The target was a 4'-phosphopantetheinyl transferase domain-containing protein from a hydrothermal vent metagenome.

Target sequence: MIQGLGIAVVDLPRFREVMDRRGERFLGRIFTKGEIEYCLTQRRPADHFGARYCAKLSYMKARGVFVPFKKIEVVRDAVGRPALKVLGYDETEVSVTMSHDGDIALAETLIITE

Starting minibinder sequence: DNNNKVFSIEDIKKLGRPLLSLAMKALKKMRKNGYSFKELQKFAKKFYKLIKKLLEAAESGDAEKVIEAVAAVIKFLMKYINQQ

Co-folded model of the target and the binder:
Amino acid sequence: MIQGLGIAVVDLPRFREVMDRRGERFLGRIFTKGEIEYCLTQRRPADHFGARYCAKLSYMKARGVFVPFKKIEVVRDAVGRPALKVLGYDETEVSVTMSHDGDIALAETLIITE
Amino acid sequence: DNNNKVFSIEDIKKLGRPLLSLAMKALKKMRKNGYSFKELQKFAKKFYKLIKKLLEAAESGDAEKVIEAVAAVIKFLMKYINQQ
């Protein structure tokens, strides 16, 4: 049973500008240490950060409420695909699909029960 | 359960990546054609509404409604992908 759907888009150039201006303190407020470590090893780290930010927004849209960003962690599953781990809210299945290309990040979250 | 249930929750999850990939292609085409980011957000809201209808159709167990909803999503996306 589908309990929620969220779709979000993010302007990556704008996100990069915010990252550059706000620096490491901004990253620490939005992302877990695991997410920061992963993104900093990637080519074009800002795009990977922006995509994760987008995924978290799509989760909040699927929930219909604000959730502190660090309670939502984008992780990789056994086959290397993105998944969400939500601290303190683990009893439902959450399915995330996310993509970034050029200037755009796009994400979709489904919240599934049963 | 009846035989009208063409799509399971797993099938819906499998549709997520192909449909999102097409949506990204559409967004990129729109960006190349000078659409503002606010217009891209409006596109995303329409895409959301169509995906929501697809999910409702899938949960109803009506295979014809699912097919119709998928076709509507694809038609919407292809309108932008095929611009110019």

All structures and binding outcomes described here are computed predictions, and none was measured in an assay.

The first mutant carried I12L, at a position in binder helix 1 that had no consistent contact with the target. By the model, it was about as likely to bind as the starting design. The leucine also stayed out of contact, so the exchange of similar hydrophobic residues probably mattered little. The starting sequence remained the working design.

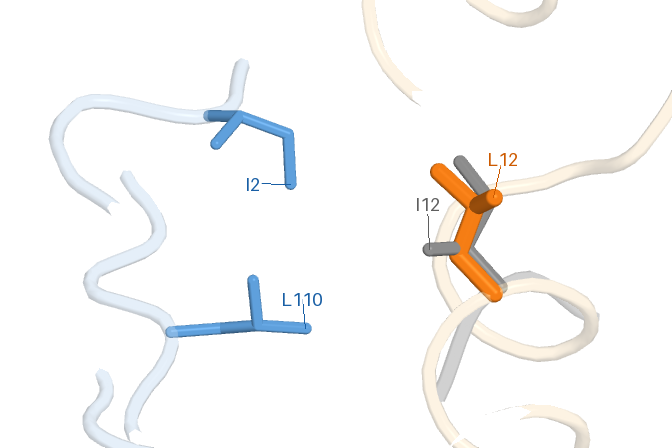
I12L near target I2 and L110, with the old side chain in gray, the new one in orange and target residues in blue. Here and below, any dashes link polar atoms that lie close in one sampled model; the text goes by what most predictions agree on, which may be fewer bonds.

In R17K+F37M+E59D, the original R17 lay against target T97 and the like-charged R81, F37 covered target V9, V10 and D11, and E59 touched target I2 and hydrogen-bonded to its backbone. The model rated this mutant less likely to bind, and it was dropped. K17 kept only T97, M37 retained the phenylalanine's partners, and the shorter D59 lost I2. Replacing a broad aromatic ring with a flexible chain may have weakened the packing, but no mutation was isolated.

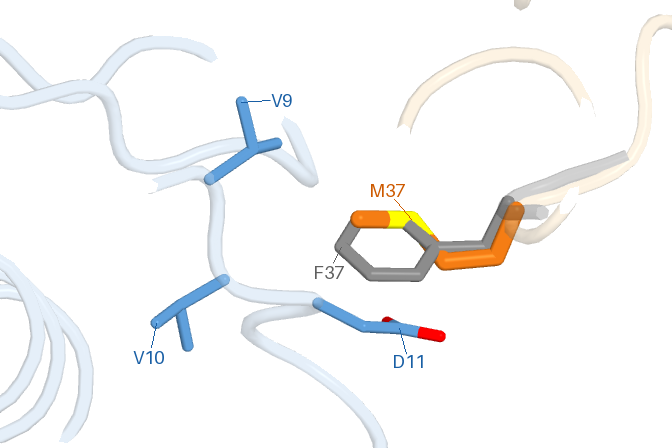
F37M beside target V9, V10 and D11.

A58M changed an alanine in helix 2 that had no regular target partner. The predicted likelihood of binding was essentially unchanged. Methionine found no partner either, suggesting that extra bulk here had little to offer the interface, and it was not kept.

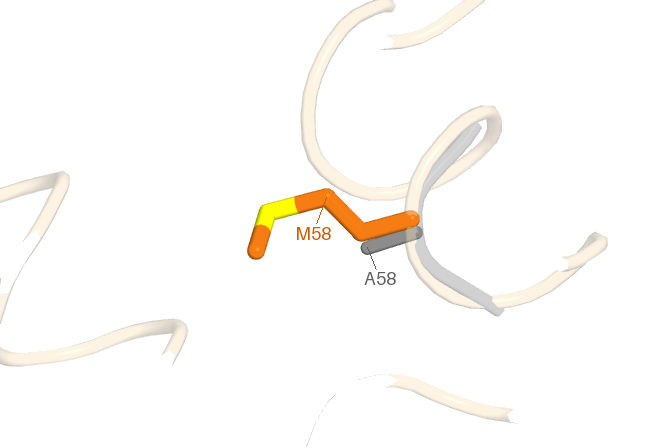
A58M, with no target residue close enough to be drawn.

F47M+K52F+E59G altered helix 2, where F47 rested on target I7, K52 grazed target L5 and E59 held the backbone of target I2. This mutant was more likely to bind, by the model, and became the working design. M47 and F52 touched I7 and L5 only lightly, and G59 made no lasting contact. Elsewhere, binder I12 reached target I2 and binder L20 reached target A107, while binder Y48 left target I7. A small adjustment in how the helices sat was possible, but the contacts did not clearly explain the gain or assign it to one mutation.

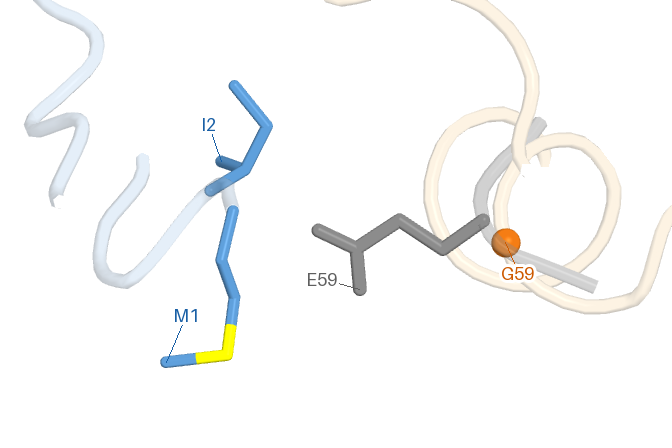
E59G near target M1 and I2.

L20H replaced a leucine in helix 1 that lay across target T97, L106, A107 and E108. The model again found the mutant more likely to bind, and H20 was carried forward. The histidine kept T97, L106 and E108, added target M98 and S99, and hydrogen-bonded to the side chains of S99 and E108 and to the S99 backbone. Its ring can both pack and exchange hydrogen bonds, which probably suited this partly polar strand surface better than a purely hydrophobic side chain.

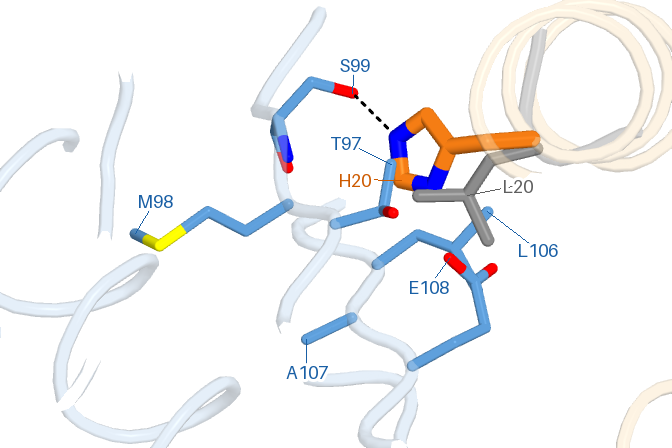
L20H among target T97, M98, S99, L106, A107 and E108.

A23S+F37L+L55R changed an alanine that skimmed target L106, the phenylalanine covering target V9, V10, D11 and I104, and a leucine set against target I2 and L5. The result was far less likely to bind, by the model, and was discarded. S23 behaved much like alanine, but L37 retained only D11. R55 kept I2 and hydrogen-bonded to its backbone while losing L5, and binder R31 and M47 lost target I104 and I7, respectively. Reduced hydrophobic coverage at both ends of helix 2 was a plausible cause.

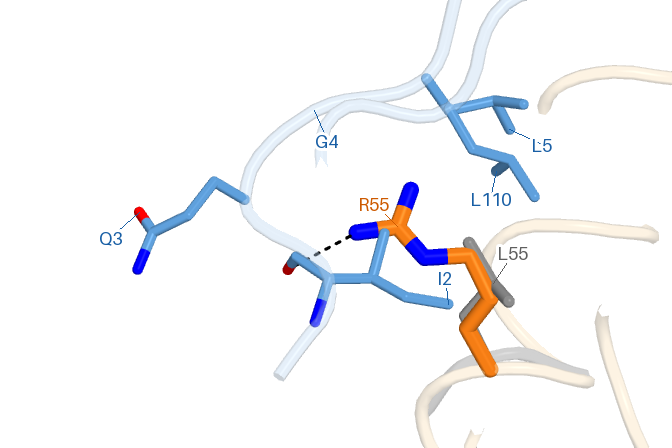
L55R near target I2, Q3, G4, L5 and L110.

F52Y added a hydroxyl to a ring that only brushed target L5. By the model, binding was neither more nor less likely, and F52 stayed. The tyrosine made the same marginal contact, consistent with a position at the rim of the interface.

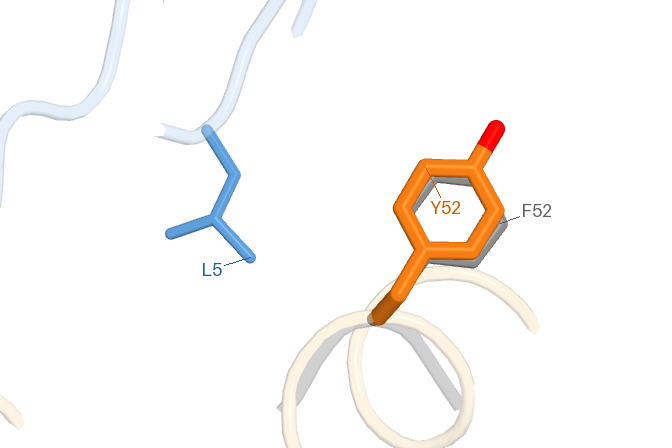
F52Y beside target L5.

In I9A+S36T+I67K, only I9 had been in steady contact with the target, at M1 and I112. S36 lay in a loop and I67 in helix 3. The mutant was about as likely to bind as the working design in the prediction, and was not adopted. A9 made only glancing contact with target M1, I2 and I112, and T36 and K67 stayed clear. A large side chain at position 9 therefore appeared dispensable.

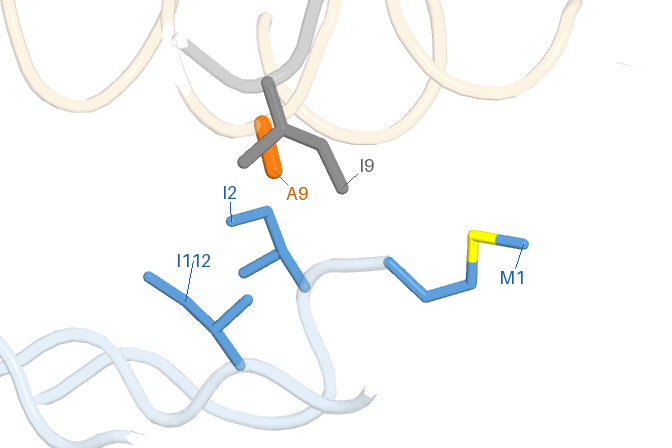
I9A near target M1, I2 and I112.

I9V+K28R+L55V involved the same isoleucine, a lysine salt-bridged to target D101, and the leucine on target I2 and L5. The model saw no real change in the likelihood of binding, so the working design stood. V9 touched target M1, I2 and I112, R28 preserved the salt bridge, and V55 kept I2 but lost L5. Each mutation conserved charge or hydrophobic character, which probably explained the tolerance. It also suggested that losing the contact between position 55 and target L5 was not enough to account for the earlier large drop.

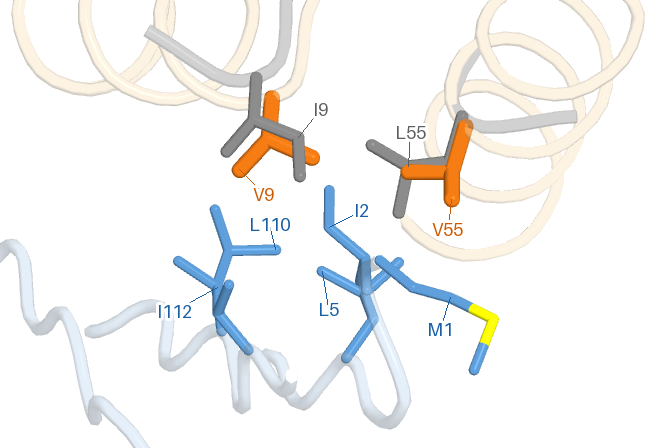
I9V and L55V with target M1, I2, L5, L110 and I112.

G16H+H20F+G59E replaced a glycine that grazed target T97, the histidine bonded to target S99 and E108, and a glycine with no regular partner. This combination was less likely to bind, by the model, and was set aside. H16 reached target L110, and E59 touched target M1 and regained the I2 backbone hydrogen bond. F20 covered much the same surface as histidine but could not form its hydrogen bonds. That loss was the likeliest cause, in agreement with L20H, although the other mutations may have contributed.

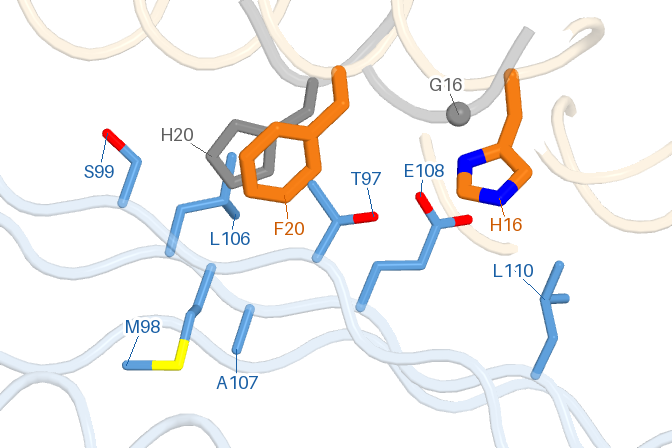
H20F and G16H with target T97, M98, S99, L106, A107, E108 and L110.

Before I9K+M24L+F37Y, I9 touched target M1 and I112, M24 spanned target H100, D101, I104 and L106, and F37 covered target V9 to D11 and I104. The model judged the mutant less likely to bind, and it was not retained. K9 lost M1, L24 lost H100, and Y37 gave up I104 while gaining a hydrogen bond to the V9 backbone. Branched leucine may have fitted less well than the longer methionine, but any of these losses could have mattered.

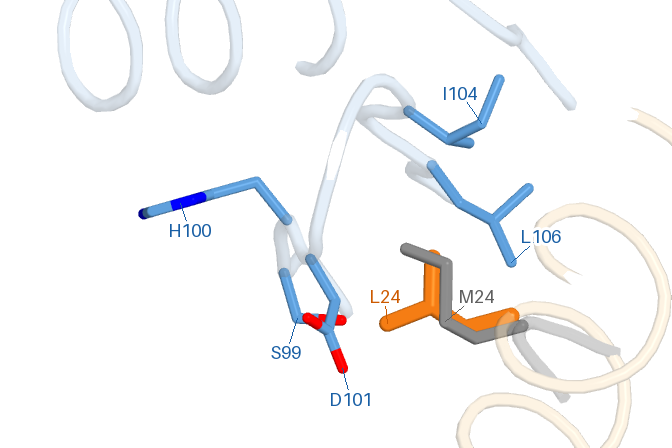
M24L with target S99, H100, D101, I104 and L106.

K13Q+M24Q+K28R changed M24 again, along with K13, which touched target I112 and paired with target E93, and K28, which paired with target D101. Binding became less likely, by the model, and the mutant was dropped. Q13 lost its salt bridge, whereas R28 kept one. Q24 hydrogen-bonded to target S99 and the I104 backbone but lost H100 and the packing against I104, and binder H20 lost its bond to the S99 backbone. Since K28R had been tolerated in another mutant, the lost charge at 13 or the added polarity at 24 was the more probable cause.

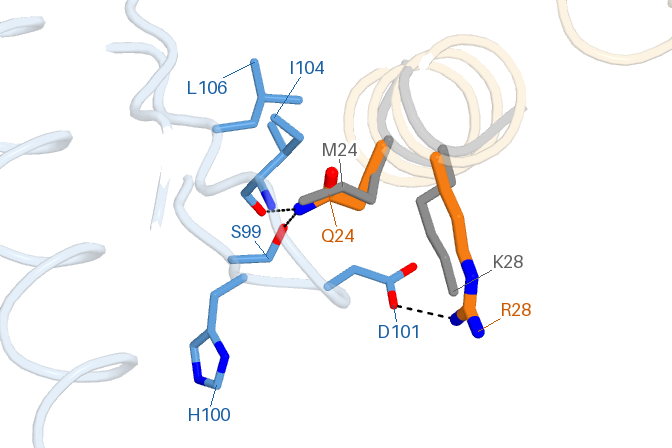
M24Q and K28R with target S99, H100, D101, I104 and L106.

A44R enlarged a helix 2 residue that lightly touched target I7 and V9. The predicted chance of binding stayed about level, and A44 was kept. The arginine lay along target I7, A8 and V9 and hydrogen-bonded to the I7 backbone. However, it also approached the positively charged target K61, and binder R31 and L40 lost target I104, so gains and losses may have cancelled.

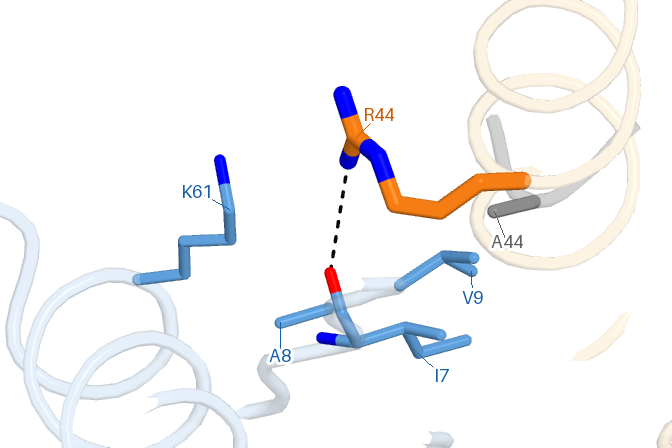
A44R beside target I7, A8, V9 and K61.

L27E exchanged a helix 1 leucine seated on target I104 and L106. By the model, this single mutation made the design far less likely to bind, and it was rejected. The glutamate made only faint contact with target V9, I104 and L106, and binder H20 lost its bond to the S99 backbone. A carboxylate is costly to remove from water, and this hydrophobic patch probably offered nothing in compensation.

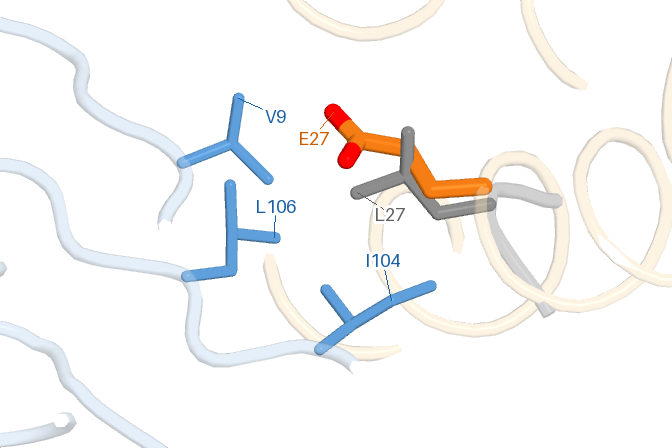
L27E facing target V9, I104 and L106.

F52W returned to the ring that just reached target L5. The model found the mutant about equally likely to bind, and the working design was unchanged. Tryptophan made fuller contact with target G4 and L5. As with tyrosine, the lack of benefit suggested that the choice of ring at this edge mattered little.

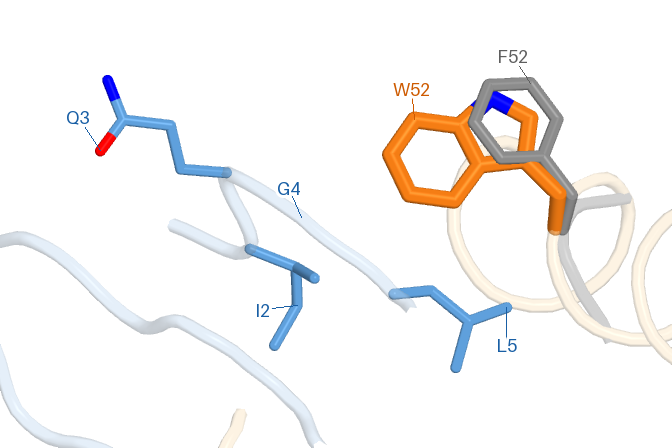
F52W near target I2, Q3, G4 and L5.

K13F+H20I+L27Q replaced the helix 1 residues that paired with target E93, hydrogen-bonded to target S99 and E108, and covered target I104 and L106. The mutant was much less likely to bind, by the model, and was discarded. It could not be placed reliably on the target, so its contacts were unknown. Removing charge and hydrogen bonding from polar sites while making a hydrophobic site polar presumably mismatched the helix along its length.

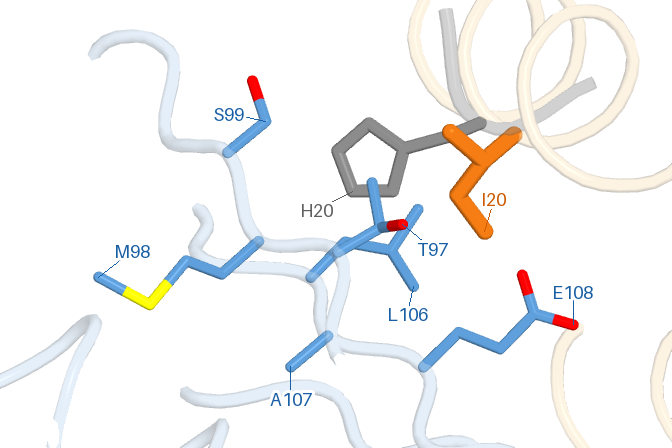
H20I with target T97, M98, S99, L106, A107 and E108.

In R31Y+Y48F+I51N, the original R31 formed a salt bridge with target D103 and touched target I104, while Y48 and I51 both rested on target L5. The predicted likelihood of binding fell sharply, and the mutations were not kept. Y31 touched D103 and I104 without a charge pairing, F48 retained L5, and N51 only skimmed target L5, I7 and E108. Binder H20 also packed less extensively. The lost salt bridge and the polar residue facing a hydrophobic strand were both plausible causes.

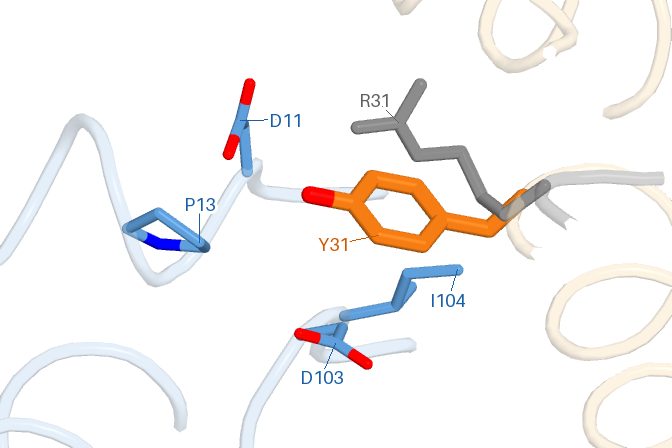
R31Y near target D11, P13, D103 and I104.

I9L+M24K+Y48L changed the residues lying on target M1 and I112, on target H100, D101, I104 and L106, and on target L5, respectively. The model rated it far less likely to bind, and the working design remained. L9 shifted to target I2, and L48 touched target L5, G6 and I7. K24 hydrogen-bonded to target S99 and the I104 backbone but lost H100 and D101, and binder R31 lost its bridge to target D103. Burying a charge beside target I104 and L106 was a likely penalty, though it was not tested alone.

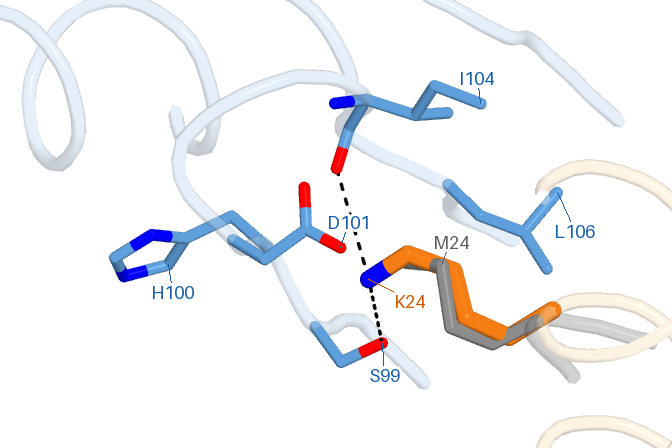
M24K with target S99, H100, D101, I104 and L106.

The best design overall was the starting sequence with L20H+F47M+K52F+E59G. By the model, it was more likely to bind than the start, and its interface was predicted with confidence.

Final sequence: DNNNKVFSIEDIKKLGRPLHSLAMKALKKMRKNGYSFKELQKFAKKMYKLIFKLLEAAGSGDAEKVIEAVAAVIKFLMKYINQQ

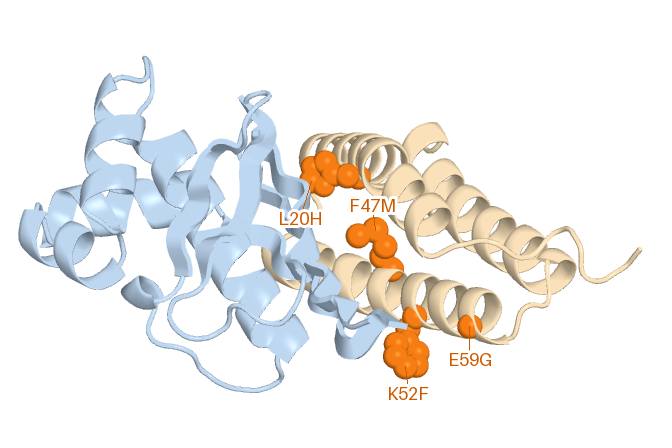
The final complex, with the target in pale blue, the binder in pale orange and side chains that differ from the start as orange spheres.

The predictions favored a binder whose first two helices matched the mixed chemistry of the target's strands. The clearest preferences, each supported by a single mutation, were histidine at 20, hydrogen-bonding to target S99 and E108, and a hydrophobic residue such as leucine at 27, on target I104 and L106. Evidence from combined mutations also favored methionine at 24, phenylalanine at 37 over target V9 to D11 and I104, and a nonpolar residue at 51 against target L5. Binder L40, M47, Y48 and L55 completed the hydrophobic face. Around it, the favored design placed positive side chains at 13, 28 and 31, opposite target E93, D101 and D103, with either lysine or arginine tolerated at 28.

Positions 9, 12, 44, 52 and 58 accepted at least some substitutions, and extra contacts at 44 and 52 brought no predicted gain. The predictions argued against charged or polar residues at 24, 27 and 51, against a side chain unable to hydrogen-bond at 20, and against removing the flanking positive charges. New hydrogen bonds did not rescue mutants that gave up hydrophobic packing at the center of the interface.